# Side-chain replacements in a minibinder against a Lactococcus MerR regulator

The target is a MerR-family transcriptional regulator from Lactococcus, possibly a single domain of it, and the binder is a 72-residue minibinder. All structures and outcomes here are computed predictions, with nothing measured at the bench.

Target sequence: MYKISEVAKQTGLTTATLRYYEQIGLLQTKRKTNHYREFDDSDLDWLRFIENMKKTGMKLSEIKYFSDLKQLGAKSRQKRLELLEEQKVELIERIKEIEQSLNFLEEAKVLTKNC

Starting binder: SKEEIKEQEEIIKDTYQLRKEIFKELKEKEAENKGDPERAEYFRKLLNEAKKFFKGLLKEEKEELAELKRKS

This is the structural model for those sequences.
């Protein structure tokens, strides 16, 4: 079991972020009878999932919307797939932008060699 | 200690930055969904909840800073 400060250190997230995740229901805490906030390895795995989704460019509010839809079960499956597909398209466009930047850098290297 | 005070000041700074990012995002999501009233309302309600949350969190963090300053 981990305290919130230990979770923040392990994940690189601020305590404000973790407290906000709790507030909006993205993070569920397990509490002992003495009212201490404690987290387990499954909470860390879920936080890693959330952070990986953010790395695809999905906004926190969209991840929350996705999570709420998931609570509806199978009837929301198509909408959830549409959200993931939208994010996939956005990620593909960013890959193209990175490739263009790489090509520019190669051109700059050629120009530098000729000066 | 001076170190504890600096750490608490950084926590408050992080909280202000997070608030700014969350408010901006939620306002944008509400506006993007004007054509879908239920979805726009979802983000509007989430923004209102965030306002209340950050007001309470910042009050708590500033009280902690004041206590640390009294102890040093």
């Amino acid at each position: 079991m981990y305290k919130i400060s230990e979770v923040a250190k392990q994940t690189g997230l601020t305590t404000a972020t973790l407290r906000y995740y709790e507030q909006i229901g993205l993070l569920q805490t397990k509490r002992k009878t003495n009212h201490y906030r404690e987290f387990d390895d499954s909470d860390l795995d879920w936080l890693r999932f959330i952070e990986n989704m953010k790395k695809t460019g999905m906004k926190l509010s969209e991840i929350k919307y996705f999570s709420d839809l998931k609570q509806l079960g199978a009837k929301s499956r198509q909408k959830r797939l549409e959200l993931l597909e939208e994010q996939k398209v956005e990620l593909i466009e960013r890959i193209k932008e990175i490739e263009q930047s790489l090509n520019f850098l190669e051109e700059a290297k050629v120009l530098t060699k000729n000066c | 200690s001076k170190e504890e005070i600096k750490e608490q000041e950084e926590i408050i700074k992080d909280t202000y930055q997070l608030r700014k990012e969350i408010f901006k995002e939620l306002k944008e999501k509400e506006a993007e969904n004007k054509g879908d009233p239920e979805r726009a309302e979802y983000f509007r309600k989430l923004l209102n909840e965030a306002k209340k949350f950050f007001k309470g969190l910042l009050k708590e963090e500033k009280e902690e800073l004041a206590e640390l300053k009294r102890k040093s």

The starting design meets the target with two helices. On helix 1, Leu18 lies against target Ala16 and Thr17, and Ile22 against target Tyr20. Further along, Glu25 hydrogen-bonds to target Leu60 and Ser61, and Lys29 forms a salt bridge with target Glu62.

On helix 2, Arg39, Tyr42 and Phe43 face the target around Ser61, Tyr65 and Asp68, while Leu46 touches target Ile24. Binder Ala50, Phe53 and Phe54 gather around target Tyr20. Beyond them, Leu57 meets target Ala16 and Glu60 pairs with target Arg19.

Each mutant is built on, and compared with, the best design so far, called the parent.

## 1. L18F+Y42F

With L18F+Y42F, the binder is predicted to hold the target more tightly. On helix 1, Phe18 keeps the leucine's contacts with target Ala16 and Thr17 and also reaches Tyr20. On helix 2, removing the hydroxyl at position 42 gives up the hydrogen bond to target Asp68, and the ring now rests against target Lys64 and Tyr65.

Added nonpolar packing may outweigh the lost bond, but neither replacement can be credited separately. Both are carried forward.

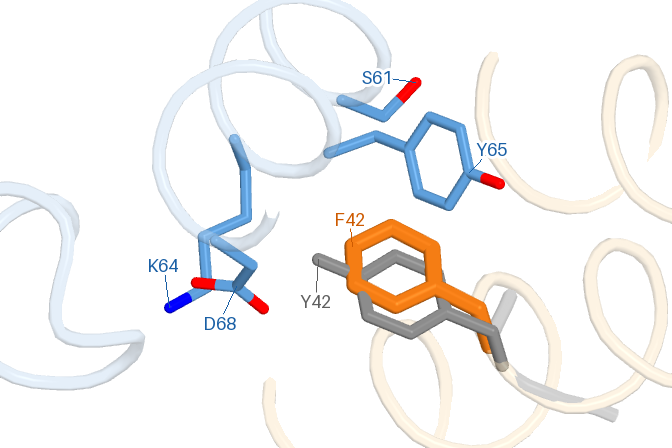
Y42F beside target Ser61, Lys64, Tyr65 and Asp68, with the old side chain gray, the new one orange and target residues blue. Here and below, any dashes link polar atoms that lie close in one sampled model; some don't hold up in repeat predictions, and the text doesn't count them.

## 2. F53L

The predicted consequence of F53L is greatly weakened binding. In the parent, Phe53 on helix 2 lies across target Arg19, Tyr20 and Gln23. The mutant yields no reliable placement on the target, so its contacts cannot be read. Leucine is hydrophobic too, but perhaps lacks the broad, flat face that suits these long side chains. The parent stays.

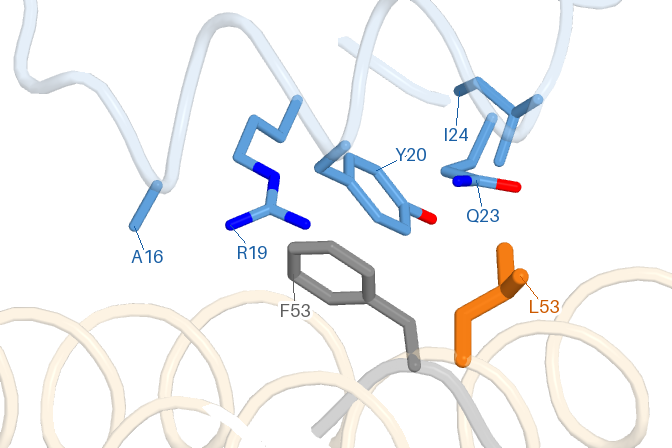
F53L with target Ala16, Arg19, Tyr20, Gln23 and Ile24.

## 3. F53N

If F53N goes ahead, the parent is expected to remain by far the better binder. Again the complex cannot be modelled with confidence. Asparagine is short and polar, and probably cannot cover target Arg19, Tyr20 and Gln23 as the ring does. Phe53 is retained.

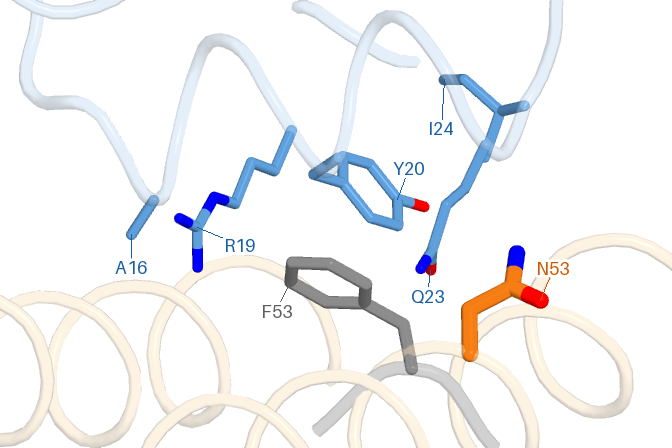
F53N near target Ala16, Arg19, Tyr20, Gln23 and Ile24.

## 4. F43Y

With F43Y installed, the design is predicted to be a superior binder. This helix 2 ring sits against target Ser61 before and after. Elsewhere, binder Lys29 loses touch with target Lys59, and binder Arg39 comes near the like-charged target Lys79.

A hydroxyl may suit these fairly polar surroundings, but no new hydrogen bond appears and the contacts do not explain the gain. Tyr43 joins the parent.

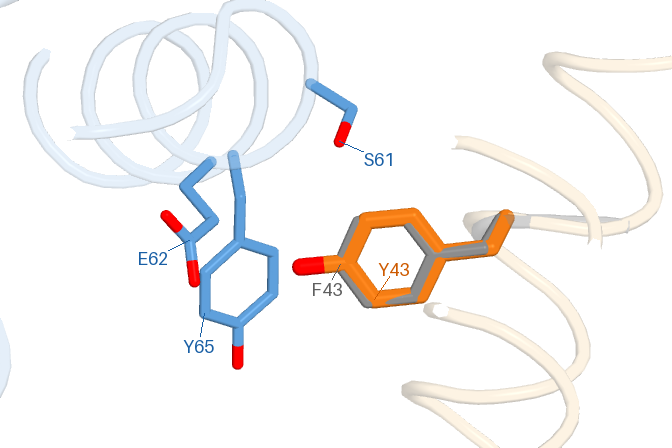
F43Y alongside target Ser61, Glu62 and Tyr65.

## 5. E49L+F54W

Relative to the parent, E49L+F54W makes the predicted interaction much weaker. Both positions are on helix 2. Glu49 hydrogen-bonds to target Gln23, whereas Leu49 cannot and leans on target Ile24 instead. Trp54 touches target Tyr20, as Phe54 does.

The lost hydrogen bond, an awkward fit for the bulkier indole, or both could be responsible. Neither replacement is kept.

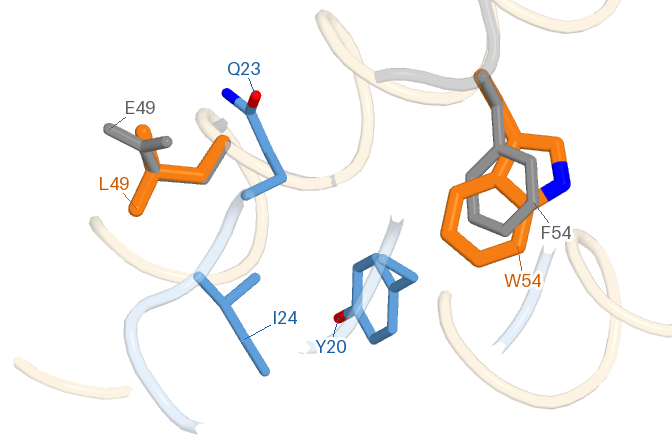
E49L+F54W with target Tyr20, Gln23 and Ile24.

## 6. L26T+F53Q

As for L26T+F53Q, this mutant is predicted to bind far more loosely. Leu26 on helix 1 only grazes target Tyr20 and Ser61, while Thr26 settles against Ser61. Gln53 still meets target Tyr20 and Gln23 but no longer Arg19. Helix 1 gains contact with target Ala16 and Leu60, while binder Leu46 leaves target Ile24.

The result fits a preference for the ring at position 53, although Thr26 may share the blame. The parent is unchanged.

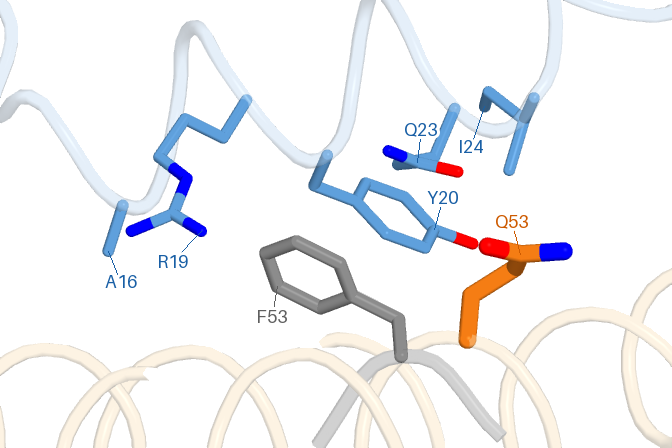
F53Q among target Ala16, Arg19, Tyr20, Gln23 and Ile24.

## 7. E25D+K29Q

The computed consequence of E25D+K29Q is strengthened binding. Both replacements lie on helix 1. Asp25 still touches target Lys59 and hydrogen-bonds to the backbone and side chain of Ser61, but drops the bond to the Leu60 backbone. Gln29 stays against target Glu62 without the salt bridge. Meanwhile, binder Phe42 picks up target Asp68, and binder Leu46 moves off Ser61.

A shorter, less flexible carboxylate may hold Ser61 at a lower entropic cost, and exposed salt bridges often contribute little. These are inferences, since the contacts show no clear cause and the replacements come together. Both enter the parent.

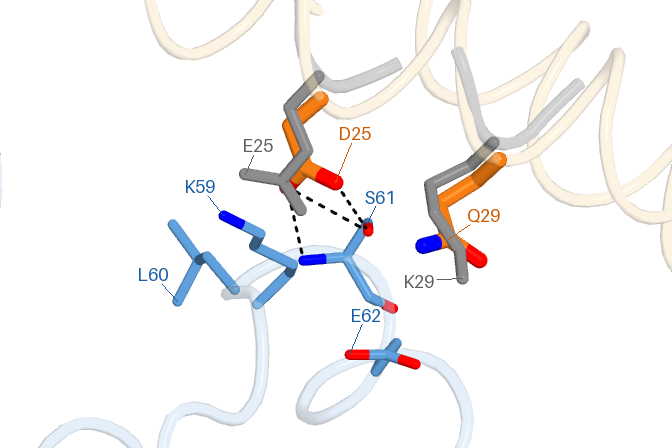
E25D+K29Q facing target Lys59, Leu60, Ser61 and Glu62.

## 8. I22V+F53L

If I22V+F53L goes ahead, the parent should be the better binder, according to the prediction. Val22 on helix 1 keeps the isoleucine's contact with target Tyr20. Leu53 touches target Tyr20 and Gln23 but misses Arg19, which binder Leu57 now meets. Given mutant 2, losing the ring is the likelier cause, though the penalty is smaller here. The pair is set aside.

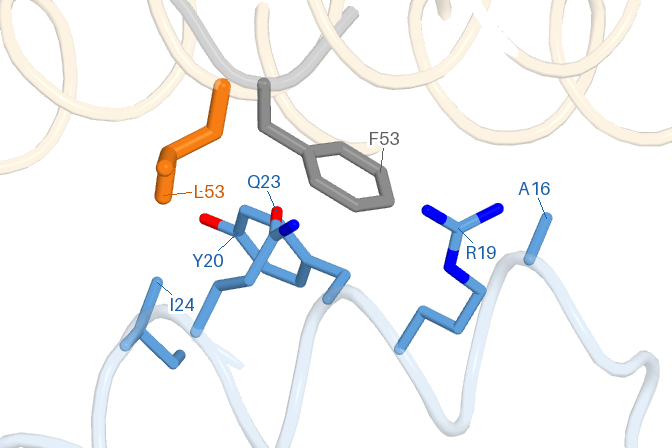
F53L beside target Ala16, Arg19, Tyr20, Gln23 and Ile24.

## 9. I11T

With I11T installed, the design is predicted to be a roughly equivalent binder. Position 11 on helix 1 makes no lasting contact with the target as either isoleucine or threonine, which probably explains why added polarity matters little. The parent keeps Ile11.

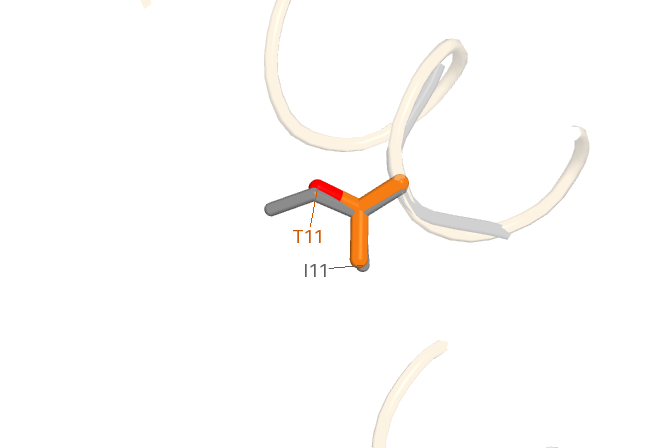
I11T, with no target residue close enough to be drawn.

## 10. F53L+L57N

Relative to the parent, F53L+L57N leaves the modelled interaction about as strong as before. Of the ring's target partners, Leu53 retains only Gln23. One helical turn away, Asn57 gives up the leucine's contact with target Ala16, rests against Arg19 and hydrogen-bonds to Arg19 and Gln23. New salt bridges link binder Glu61 to target Arg19 and binder Arg39 to target Glu62, and binder Asp14 touches target Thr14.

This polar network plausibly makes up for the missing ring. With no net gain, the parent stays.

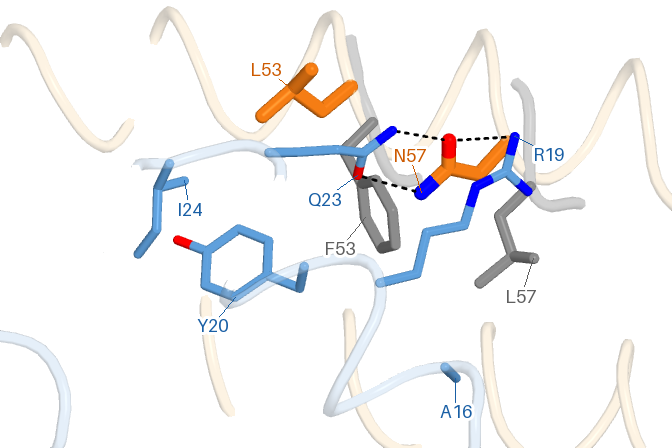
F53L+L57N with target Ala16, Arg19, Tyr20, Gln23 and Ile24.

## 11. F18L+F53L

In the case of F18L+F53L, the binder is predicted to grip the target more loosely. Phe18 in the current parent touches target Thr17 and Tyr20, and Leu18 reaches both plus Ala16. Leu53 again holds only target Gln23. Binder Asp14 meets target Thr14, and binder Arg39 gains salt bridges to target Glu62 and Glu86.

With position 18 still well engaged, suspicion falls on the lost cover over target Arg19 and Tyr20 at position 53, this time without Asn57 to compensate. Both phenylalanines remain.

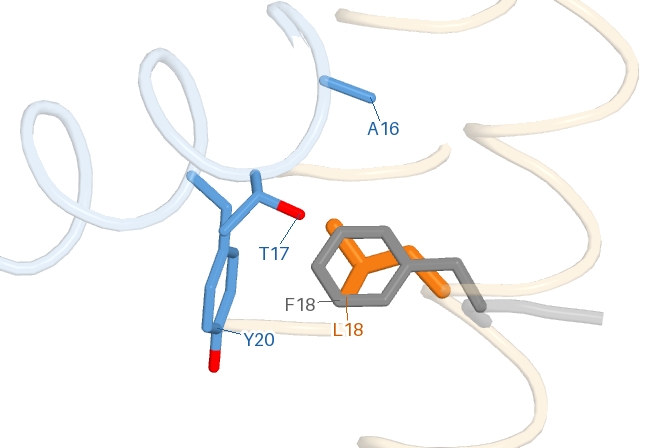
F18L against target Ala16, Thr17 and Tyr20.

## 12. I11T+K45E

The expected consequence of I11T+K45E is essentially preserved binding. Neither position 11 on helix 1 nor position 45 on helix 2 engages the target consistently, before or after. Even a charge reversal seems tolerated at this noncontacting site. Neither replacement is adopted.

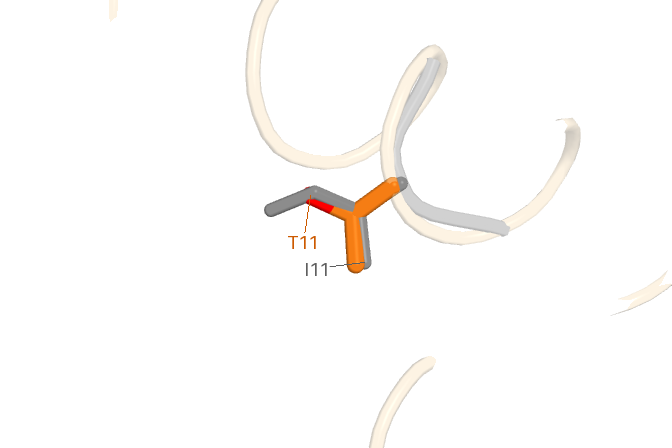
I11T, which has no target residue near enough to show.

## 13. Y43T+E60Y

If Y43T+E60Y goes ahead, the parent is predicted to bind far better than the mutant. In the current parent, Tyr43 rests on target Ser61 and Tyr65, and Glu60, further along helix 2, forms a salt bridge with target Arg19.

No dependable binding arrangement emerges for the mutant. Threonine probably lacks the ring's reach and tyrosine cannot supply the negative charge, but their effects cannot be separated. The parent stands.

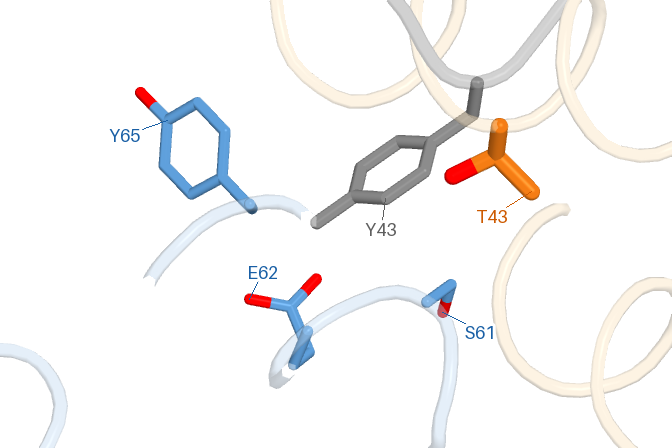
Y43T near target Ser61, Glu62 and Tyr65.

## 14. F18K+R39W

With F18K+R39W installed, the design is predicted to be a greatly inferior binder. Its position on the target is too uncertain to give contacts. Lys18 puts a charge where a nonpolar ring meets target Thr17 and Tyr20. On helix 2, Trp39 puts a rigid indole where a flexible arginine lies against target Tyr65. Either could disrupt the fit, and both are dropped.

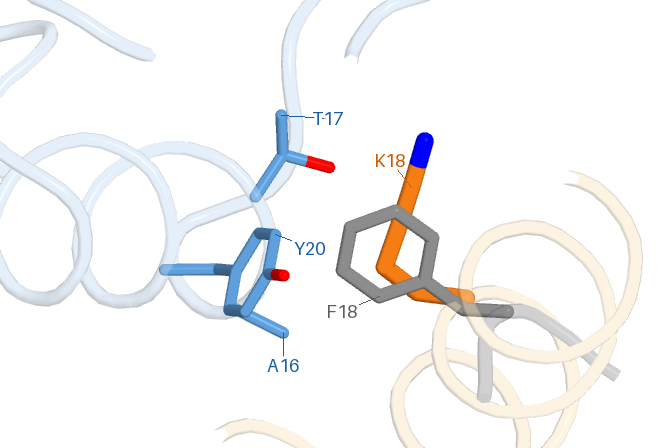
F18K beside target Ala16, Thr17 and Tyr20.

## 15. F53L

Relative to the parent, which has gained F43Y and E25D+K29Q since mutant 2, F53L makes the computed interaction much weaker. Leu53 touches target Arg19, Tyr20 and Gln23, just as the ring does. However, binder Phe54 loses target Tyr20, while binder Thr15 and Phe18 gain Ala16.

Touching the same residues need not mean fitting them equally well, and the ring may also help seat its neighbor. Phe53 stays.

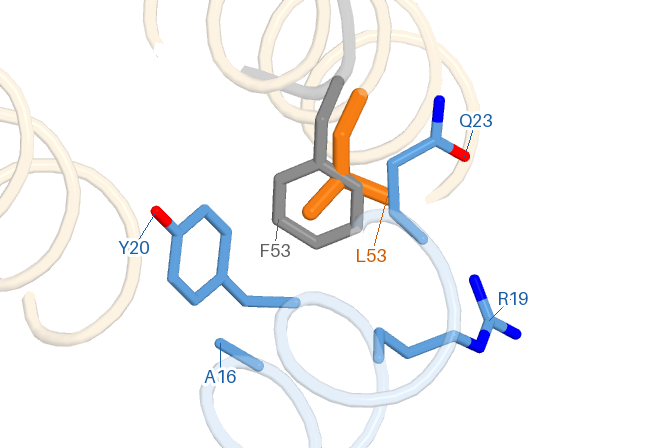
F53L with target Ala16, Arg19, Tyr20 and Gln23.

## 16. L57N

Turning to L57N, this mutant is predicted to bind much like the parent. Leu57 rests on target Ala16, whereas Asn57 only brushes Ala16 and Arg19. Binder Glu60 loses its salt bridge to target Arg19, and binder Glu49 gains contact with target Ile24.

The hydrogen bonds of mutant 10 are absent, suggesting that Asn57 forms them when the ring at position 53 is gone. Leu57 is retained.

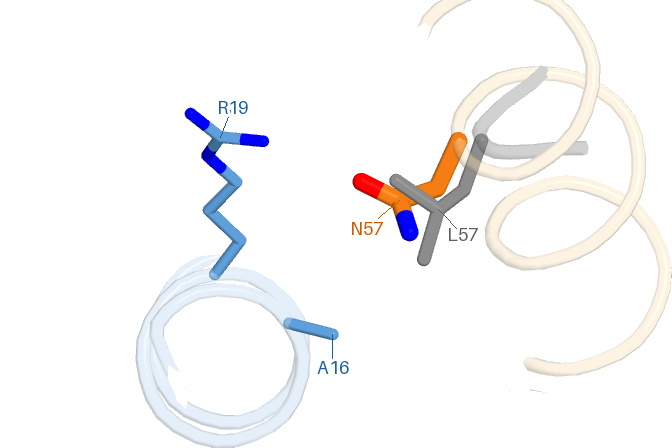
L57N next to target Ala16 and Arg19.

## 17. I22V

The predicted consequence of I22V is largely preserved binding. Valine is one carbon smaller than isoleucine but still branched and nonpolar, and it still meets target Tyr20. This supports reading the loss in mutant 8 as mainly due to F53L. The parent keeps Ile22.

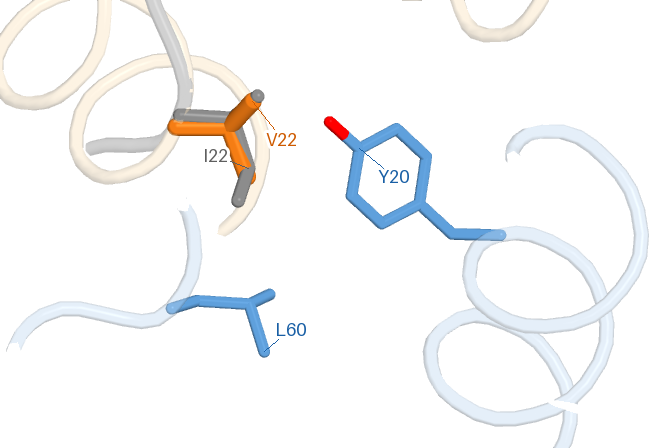
I22V near target Tyr20 and Leu60.

## The best design

The best design is mutant 7, carrying L18F+E25D+K29Q+Y42F+F43Y. It is predicted to bind far better than the starting design, and its interface is modelled with confidence.

Final binder: SKEEIKEQEEIIKDTYQFRKEIFKDLKEQEAENKGDPERAEFYRKLLNEAKKFFKGLLKEEKEELAELKRKS

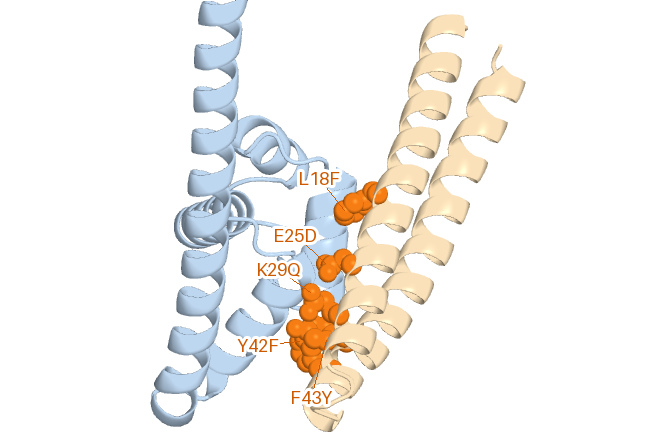
The whole final complex, with the target pale blue, the binder pale orange and side chains that differ from the start as orange spheres.

## What this target wants

The predictions favor a nonpolar cluster around target Tyr20, formed by binder Phe18, Ile22, Ala50, Phe53 and Phe54. The clearest preference is for phenylalanine at position 53, spanning target Arg19, Tyr20 and Gln23. Leucine there breaks even only when accompanied by Asn57. Position 22 accepts isoleucine or valine.

Around target Ser61, Lys64 and Tyr65, the predictions favor aromatic rings at binder positions 42 and 43, with tyrosine preferred over phenylalanine at 43. A carboxylate at binder position 25 supplies hydrogen bonds to target Ser61, and Asp25 with neutral Gln29 fares better than the original pair. Binder positions 11, 45 and 57 tolerate the replacements tried.

The predictions argue against shrinking position 53 alone or making it polar. They also disfavor E49L+F54W, Y43T+E60Y and F18K+R39W, although these losses belong to the pairs and cannot be assigned to a single replacement.